Student: The target is a TetR family transcriptional regulator from Geodermatophilaceae.

Target sequence: MSEGSDRRARKKAATRQLVLETAQRLFDQRGFEAVTISDIAATADVAVQTVFNHFATKEDLFFAGRTPWVEAPAEAVRGRRPDESPVAALREALLRVLGEHVAALADTPQRRMVTTMAASPALESHERELNDQARARLEDALLEAWSDGGAPSRENVHLTAALVASTWMATVRTIASEARRPLPEPEDAVDRARQAVSLAGRVFDSLALALDSGASLQR

Starting nanobody: EVQLVESGGGLVQPGGSLRLSCAASDYTLGTLVRGWYRQAPGKGREFVAAITYRGRTNYADSVKGRFTISRDNSKNTVYLQMNSLRAEDTAVYYCAAFNQGFTTTSYWGQGTQVTVSS

Backbone model:
């Protein structure tokens, strides 16, 4: 019985991919704001409802396949080695994602993505929503890691998890944003990435020192 | 000085069993993630098993189904039950405890010898 189900799944995936590729090509050609869902549907030769079956919003079409920072931090905490602390795993993952993002500014697709994003208030607003999702997922992963025991006793684990998630994510986001204003020449992207990673690492070390000294709100 | 004390090592025939114990003398070590590592002659230290304070376990692929890690939090002690032992299990077995805070800090016992020989 699985053969019919497998064929439907492959066709659905192929349709999703066609819609996505069509949308991203149109965004590159015309800019994000000028392209409508109807334009995408017509160009991909599908019904408008078919586009909505796969993507809730136009912004989702833009970001599909382009948001590794949303899940990678929480995944790194959850998948860490037994001998690795949650914050050490987080630090390594964030530095890697930041470095890869900035180094990829050597490449035309990444340059087009960030340029298109900078020109669109709607995309900037959606990116902020994605950043908050990343923060929330990271906070949950930290709470899970520390609720399973083995963490140092802390009077307020929830405050600590919230502070780490918020400030670590804000550090990477801010440094990534500044590293692309202005965009480096392609041949300078790797050096810009090294500078960004170095700065982020120093900020993380200072934050860890401050929070390891204690975090408390008077009750 | 040494805050983790292993016991239970020895000589055993292939197919045999041993139970290792690791007592922690400091209560702060008793809530950390606890684990066992091993080191064969001429090789690096290798992960064997780990257990969280609340009992979630991880095992190296080479020991799954044969070894069981457990902990008794009231005694600050972790155990490694080793069944169906093989010659390649011969090693010094080290107990460990790992900090889960802002930095990676580890505590190690002195090791106990396990020898599997016919």
């Amino acid at each position: 019985m699985s053969e019919g189900s497998d064929r439907r799944a492959r066709k659905k995936a192929a349709t999703r991919q066609l819609v996505l590729e069509t949308a991203q090509r149109l965004f590159d050609q015309r800019g994000f704001e000028a392209v409508t869902i109807s334009d995408i549907a017509a160009t991909a030769d599908v019904a408008v409802q078919t586009v909505f079956n796969h993507f809730a919003t136009k912004e989702d079409l833009f970001f599909a396949g382009r948001t590794p920072w949303v899940e990678a931090p929480a995944e790194a905490v959850r998948g860490r080695r037994p001998d690795e602390s949650p914050v050490a795993a987080l630090r390594e993952a964030l530095l890697r994602v930041l470095g890869e993002h900035v180094a990829a500014l050597a490449d035309t697709p990444q340059r087009r993505m960030v340029t298109t994003m900078a020109a669109s208030p709607a995309l900037e607003s959606h990116e902020r929503e994605l950043n908050d999702q990343a923060r929330a997922r990271l906070e949950d992963a930290l709470l899970e890691a520390w609720s399973d025991g083995g963490a140092p006793s802390r009077e307020n684990v929830h405050l600590t998890a919230a502070l780490v998630a918020s400030t670590w994510m804000a550090t990477v986001r801010t440094i990534a944003s500044e590293a692309r204003r202005p965009l480096p020449e392609p041949e300078d992207a790797v050096d810009r990435a090294r500078q960004a990673v170095s700065l982020a690492g120093r900020v993380f070390d200072s934050l860890a020192l401050a929070l390891d000294s204690g975090a408390s709100l008077q009750r | 000085e040494v805050q983790l004390v292993e016991s239970g090592g020895g000589l055993v025939q292939p197919g045999g069993s041993l139970r290792l114990s690791c007592a922690a003398s400091d209560y702060t070590l008793g809530t950390l993630v606890r684990g066992w590592y091993r080191q064969a002659p001429g090789k690096g230290r290798e992960f064997v098993a780990a257990i969280t304070y609340r009992g979630r376990t991880n095992y190296a692929d080479s020991v799954k189904g044969r070894f069981t890690i457990s902990r008794d939090n009231s005694k600050n002690t972790v155990y490694l039950q080793m069944n169906s032992l093989r010659a390649e299990d011969t090693a010094v077995y080290y107990c460990a405890a790992f900090n889960q805070g802002f930095t990676t800090t580890s505590y190690w016992g002195q090791g106990t010898q396990v020898t599997v020989s016919s």

Tutor: All the structures and outcomes here are model predictions, and none has been checked by experiment.

Student: Numbering sequentially along each chain, what does p.Arg56Tyr do in the nanobody's CDR2?

Tutor: Predicted affinity is lower. Arg56 forms a salt bridge with the target's Asp148, whereas tyrosine only grazes that residue. A neutral ring probably cannot replace a positive charge beside the carboxylate, so the starting design remains the baseline.

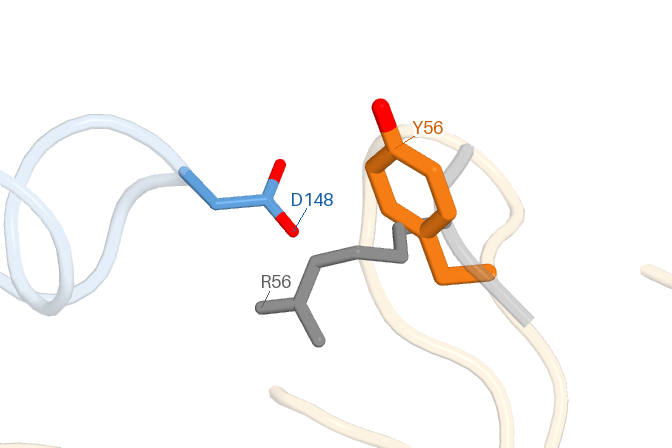
The mutation p.Arg56Tyr near Asp148, with the old side chain in gray, the new one in orange and target residues in blue. Only one of the repeated predictions is pictured each time, with dashes for its possible hydrogen bonds; a bond that most other predictions lack is treated as absent in the text.

Student: What about p.Gln100Ser in CDR3?

Tutor: It ranks worse. Gln100 hydrogen-bonds to the target's Arg80, rests against Gly150 and makes a backbone hydrogen bond to Trp146. Serine keeps only the backbone bond, presumably because it is too short for the rest. The binder's Arg54, Phe102 and Thr104 gain hydrogen bonds involving backbone atoms, but these do not make up the difference.

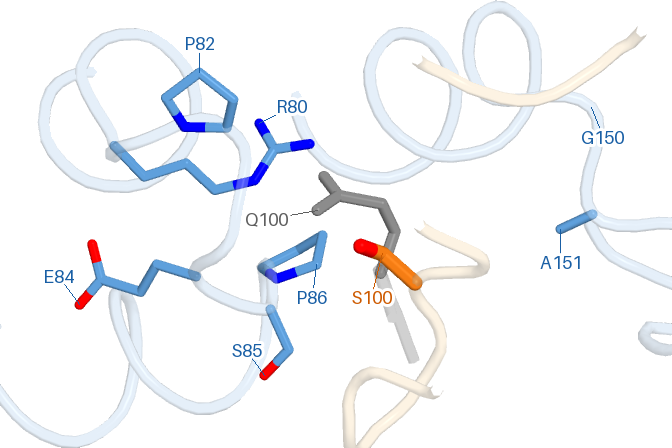
The mutation p.Gln100Ser, with target residues including Arg80 and Gly150.

Student: And p.Phe98Ala, also in CDR3?

Tutor: This is expected to be a much weaker binder. Phe98 lies against Asp83 in a target loop, and with alanine there is no reliable placement of the nanobody. The ring may supply contact surface, support CDR3, or both.

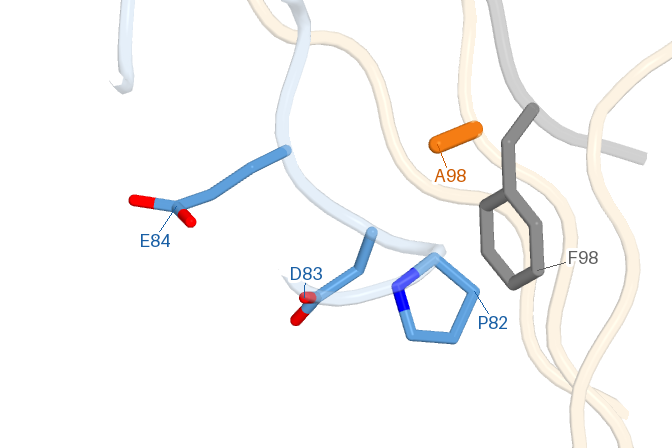
The mutation p.Phe98Ala beside target residues Pro82, Asp83 and Glu84.

Student: How does p.Phe102Arg fare in the same loop?

Tutor: It is predicted to impair binding severely. Phe102 nestles among the target's helical residues Val87, Thr160, Val164, Ala208, Leu211 and Asp212, and the arginine variant has no convincing bound arrangement. Despite Asp212, this patch is largely nonpolar, so burying a charge there is likely to be costly.

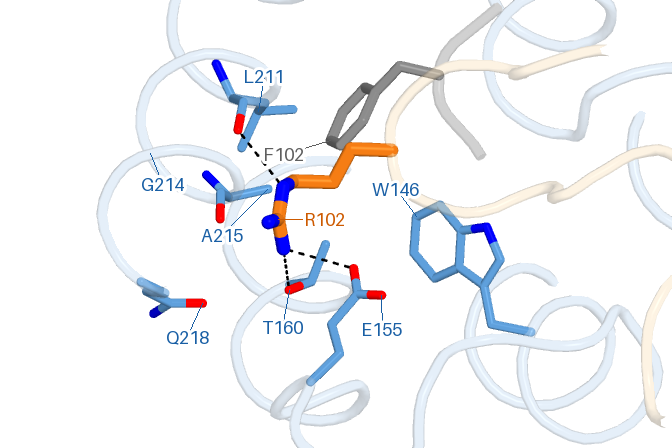
The mutation p.Phe102Arg, with target residues including Trp146, Thr160 and Leu211.

Student: What happens in CDR1 with p.Leu32Tyr?

Tutor: Predicted affinity is essentially unchanged. Neither leucine nor tyrosine keeps a consistent contact with the target, so the added ring and hydroxyl seem to have nothing to engage. Leu32 stays.

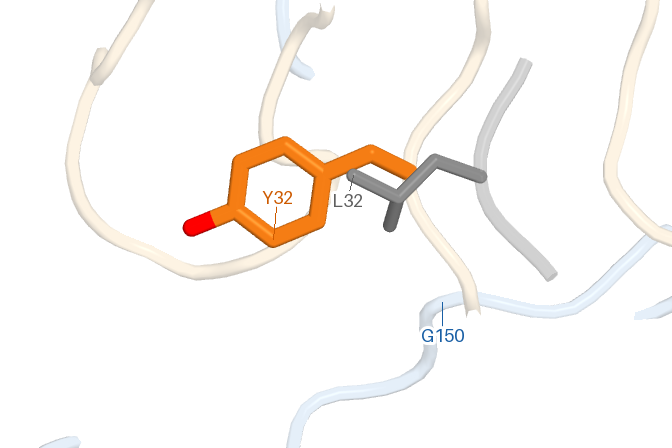
The mutation p.Leu32Tyr, shown with the target's Gly150.

Student: Back in CDR3, what does p.Gln100Val give?

Tutor: It is inferior by the score, and its position on the target is uncertain. Valine is short, branched and nonpolar, with no way to reproduce glutamine's side-chain hydrogen bond to the target's Arg80. As with serine, losing that polar reach is a plausible cause.

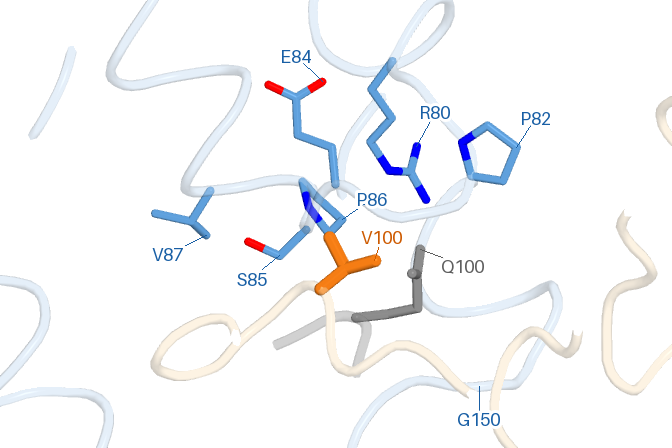
The mutation p.Gln100Val laid onto the earlier design's pose, with target residues including Arg80, Pro86 and Gly150.

Student: What of p.Thr52His in CDR2?

Tutor: It ranks about level with the baseline. Threonine and histidine both sit against the target's Asp148, so the larger polar side chain appears to fit without adding anything. The mutation is not carried forward.

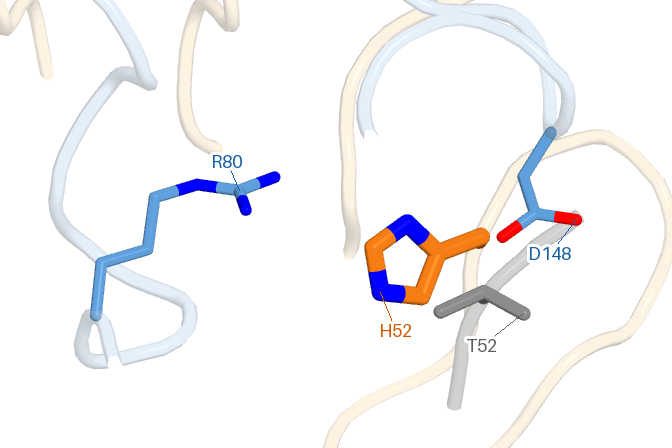
The mutation p.Thr52His, with the target's Arg80 and Asp148.

Student: How about p.Gln100Gly?

Tutor: Predicted affinity is far lower, and no dependable pose emerges. Glycine removes the entire side chain that reaches the target's Arg80 and Gly150. It may also loosen CDR3, which could explain why it fares worse than serine or valine.

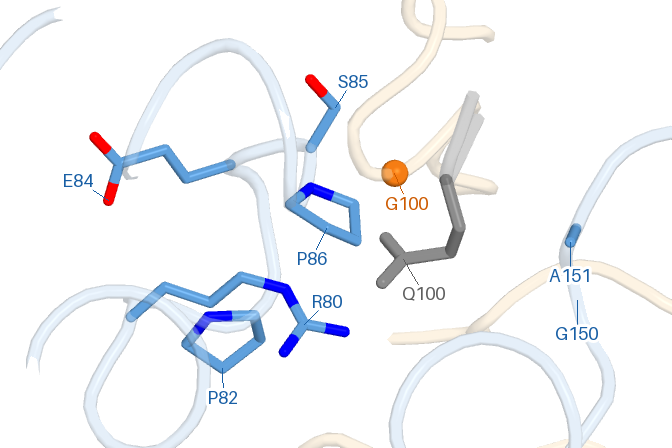
The mutation p.Gln100Gly laid onto the earlier design's pose, with target residues including Arg80, Pro86 and Gly150.

Student: What does p.Thr31Tyr do in CDR1?

Tutor: It is predicted to make little difference to binding. Thr31 only brushes the target's Gly149 and Gly150, and tyrosine does the same. Extra bulk at this edge yields no firmer contact, so the baseline keeps threonine.

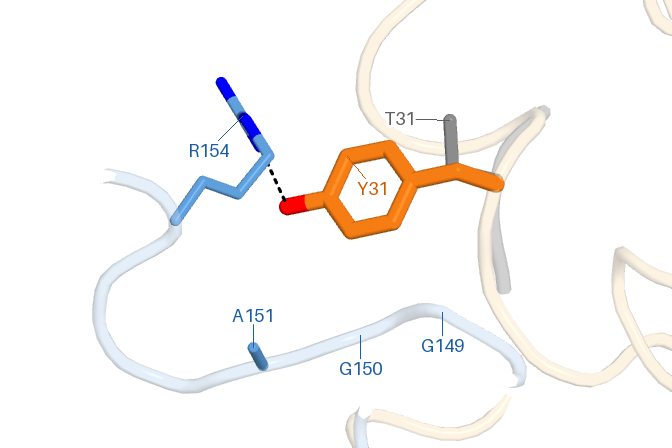
The mutation p.Thr31Tyr, with target residues Gly149, Gly150, Ala151 and Arg154.

Student: And p.Phe102Leu in CDR3?

Tutor: The variant is expected to be a weaker binder, though the drop is smaller than with arginine. Leucine still meets the target's Val87, Thr160, Leu211 and Asp212 and adds Trp146, but it misses Val164 and Ala208. The binder's Gln100 also loses its packing against Gly150. I infer that nonpolar character suits this patch, and that the larger aromatic ring fills it better.

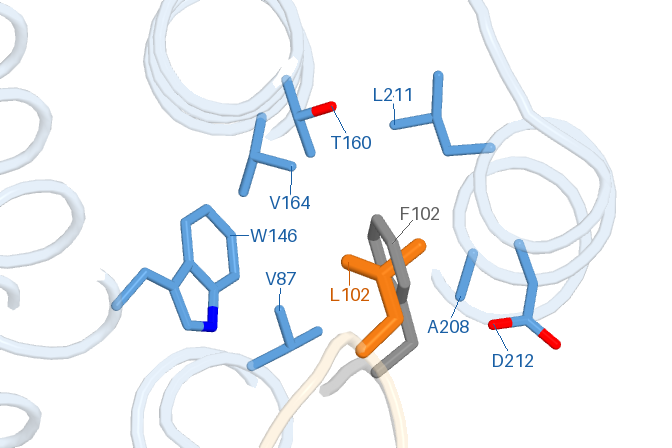
The mutation p.Phe102Leu among target residues Val87, Trp146, Thr160, Val164, Ala208, Leu211 and Asp212.

Student: What comes of p.Val33Pro in CDR1?

Tutor: It is predicted to improve binding, and this variant becomes the baseline. Valine skims the target's Pro82 and proline skims Gly149, so direct contact hardly explains the gain. The binder's Arg54 does acquire a backbone hydrogen bond to Asp148. Proline restricts the backbone and may help settle the neighboring loops, but that is an inference.

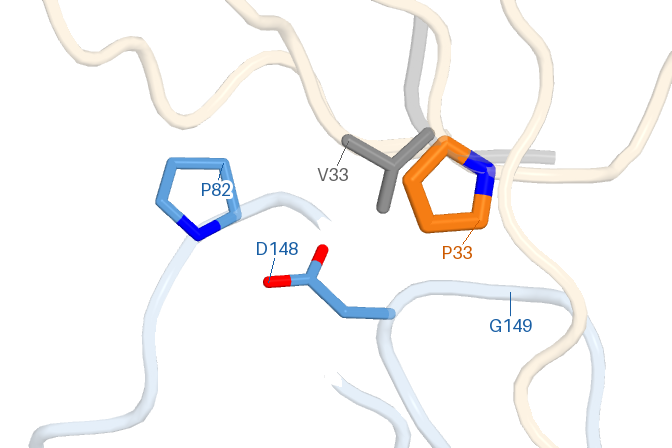
The mutation p.Val33Pro, with the target's Pro82, Asp148 and Gly149.

Student: With Pro33 in place, what does p.Gly101Arg do in CDR3?

Tutor: It ranks worse. In this baseline, Gly101 lies in light contact with the target's Ser85, Val87, Gly150 and Pro152. Arginine extends that to Trp146 and Asp212 without gripping any of them, while the binder's Arg56 loses its salt bridge to Asp148. Making room for the long side chain may shift the nanobody.

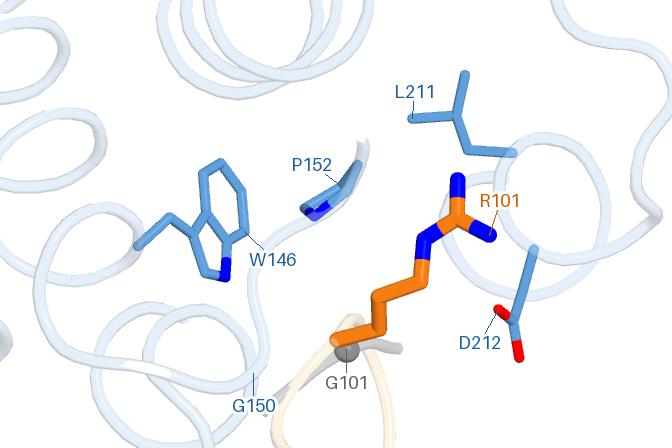
The mutation p.Gly101Arg, with target residues including Trp146, Pro152 and Asp212.

Student: And p.Gly101Tyr at the same position?

Tutor: Predicted affinity falls much lower. Tyrosine does press against the target's Ala151 and Pro152, but the binder's Phe47 and Phe98 lose contact with Pro82, and Phe102 with Pro152. Both large replacements cost contacts elsewhere, which suggests that glycine's small size or backbone freedom lets the surrounding residues seat properly.

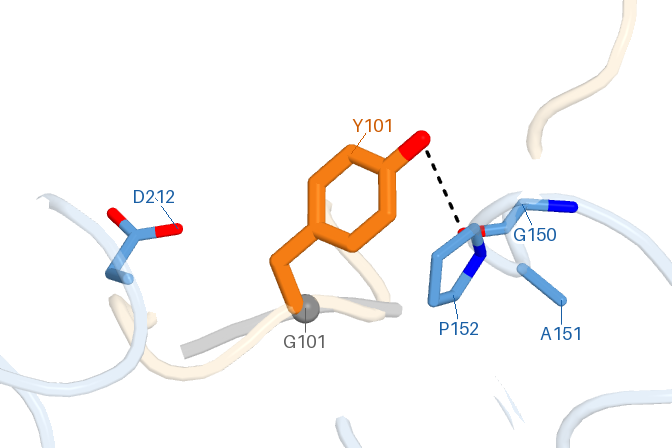
The mutation p.Gly101Tyr, with target residues Gly150, Ala151, Pro152 and Asp212.

Student: What is the outcome of p.Arg54Asp in CDR2?

Tutor: It is far inferior by the score. Arg54 lies against the target's Ser147 and Asp148, hydrogen-bonds to the Ser147 backbone and makes a backbone hydrogen bond with Asp148. The aspartate variant cannot be placed with confidence. It probably lacks the reach and donor groups for Ser147, and its negative charge may repel Asp148.

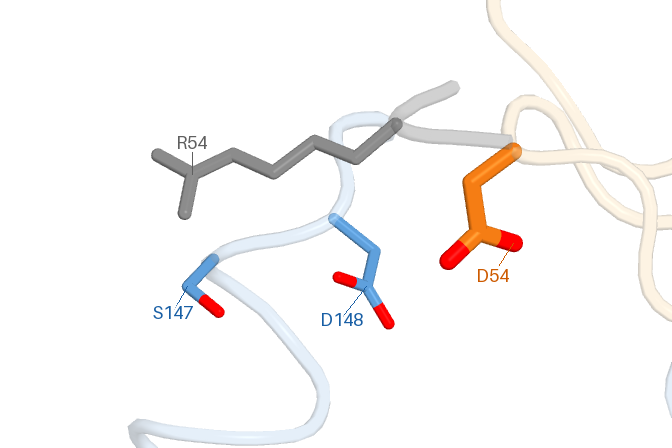
The mutation p.Arg54Asp beside the target's Ser147 and Asp148.

Student: How does nearby p.Thr52Gln compare?

Tutor: It is predicted to impair binding. In the current baseline, Thr52 both touches the target's Asp148 and hydrogen-bonds to it, while glutamine keeps only the touch. The short hydroxyl side chain may be better placed for that bond. Histidine was tolerated without it, but that was before Pro33, when threonine showed no such bond either.

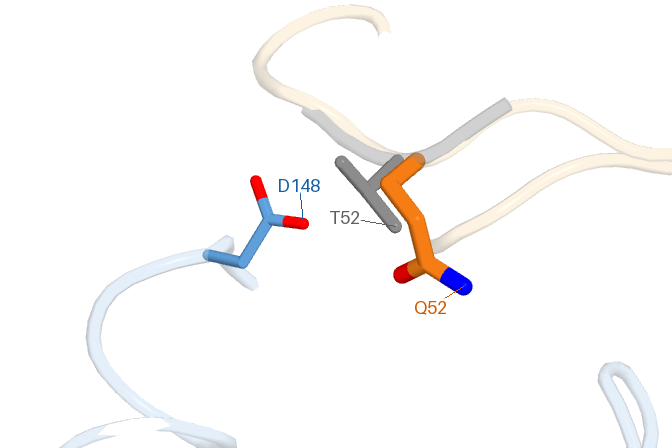
The mutation p.Thr52Gln next to the target's Asp148.

Student: What about p.Arg54Tyr?

Tutor: Expect a weaker binder, although the loss is milder than with aspartate. Tyrosine retains the packing and the backbone hydrogen bond with the target's Asp148, but gives up the contacts with Ser147. The binder's Tyr53 also loses its backbone-to-backbone bond with Asp148. Together, the two variants suggest that arginine's long, positive, hydrogen-donating side chain suits this helix end.

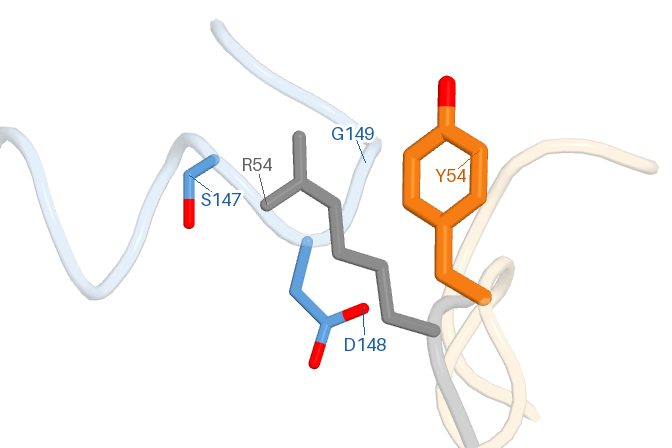
The mutation p.Arg54Tyr, with target residues Ser147, Asp148 and Gly149.

Student: And p.Ala50Leu, also in CDR2?

Tutor: Predicted affinity is higher, so Leu50 joins Pro33 in the baseline. Alanine meets only the target's Pro82, whereas leucine covers both Pro82 and Asp83. The binder's Phe47 and Phe98 no longer lie against Pro82, so leucine seems to take over that surface. A larger aliphatic side chain plausibly fits the nonpolar proline ring more snugly.

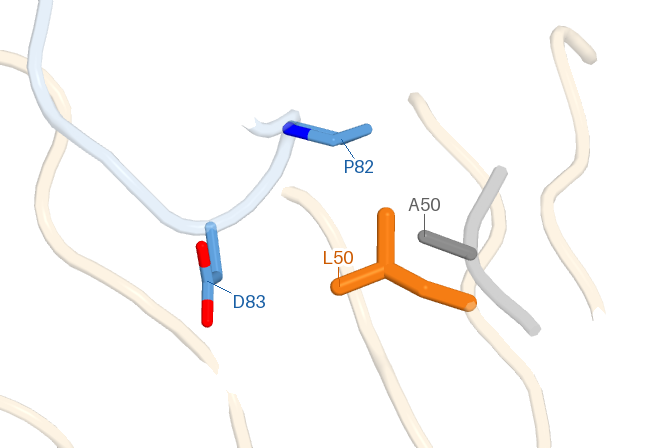
The mutation p.Ala50Leu against the target's Pro82 and Asp83.

Student: On that baseline, what does p.Gln100Asp do in CDR3?

Tutor: It ranks far worse, with no trustworthy binding pose. Here Gln100 hydrogen-bonds to the target's Arg80, contacts Pro86 and Gly150, and keeps its backbone bond to Trp146. Aspartate might seem a natural partner for Arg80, but it is shorter, and its charge may be hard to accommodate between the target's loops. Every replacement tried here is shorter than glutamine, and every one ranks lower.

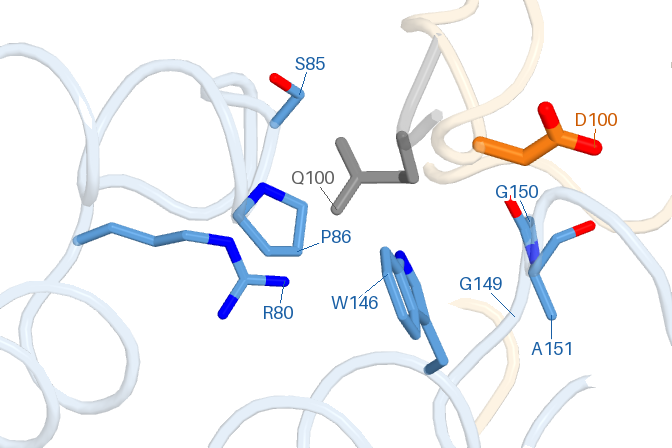
The mutation p.Gln100Asp laid onto the earlier design's pose, with target residues including Arg80, Pro86, Trp146 and Gly150.

Student: Which design comes out best overall?

Tutor: The one carrying p.Val33Pro and p.Ala50Leu. It ranks far better than the starting nanobody, though its predicted interface is only moderately confident.

Final sequence: EVQLVESGGGLVQPGGSLRLSCAASDYTLGTLPRGWYRQAPGKGREFVALITYRGRTNYADSVKGRFTISRDNSKNTVYLQMNSLRAEDTAVYYCAAFNQGFTTTSYWGQGTQVTVSS

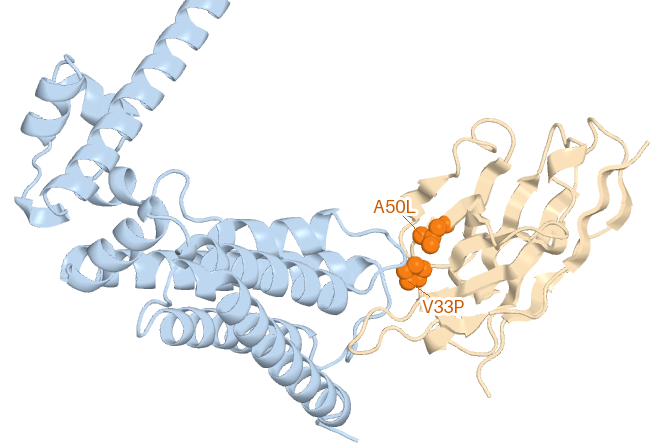
The whole final complex, with the target in pale blue, the binder in pale orange and the side chains changed by p.Val33Pro and p.Ala50Leu as orange spheres.

Student: So what does this target want from a binder?

Tutor: The predictions favor a large aromatic side chain at binder position 102, filling the mostly nonpolar patch around the target's Val87, Val164, Ala208 and Leu211. Beside it, they favor a small glycine at 101 and a long, neutral glutamine at 100 that can reach the target's Arg80.

Around the target's Ser147 and Asp148, they favor positive charge and hydrogen-bond donors: the binder's Arg56 for the salt bridge, Arg54 for the Ser147 backbone and Thr52 for a short hydrogen bond, with the Tyr53 backbone adding support. The target's Pro82 and Asp83 are best covered by substantial nonpolar side chains, here Leu50 and Phe98. Proline at binder position 33 appears to help indirectly. The binder's Tyr27 also hydrogen-bonds to the target's Arg154, and Asn58 touches Pro82, but no round probes either position.

The changes to avoid, by these predictions, are a charge or a smaller side chain at binder position 102, bulk at 101, shortening at 98 or 100, and loss of the arginines at 54 and 56, especially for an acidic residue at 54. Tyrosine at 31 or 32 offers no predicted gain.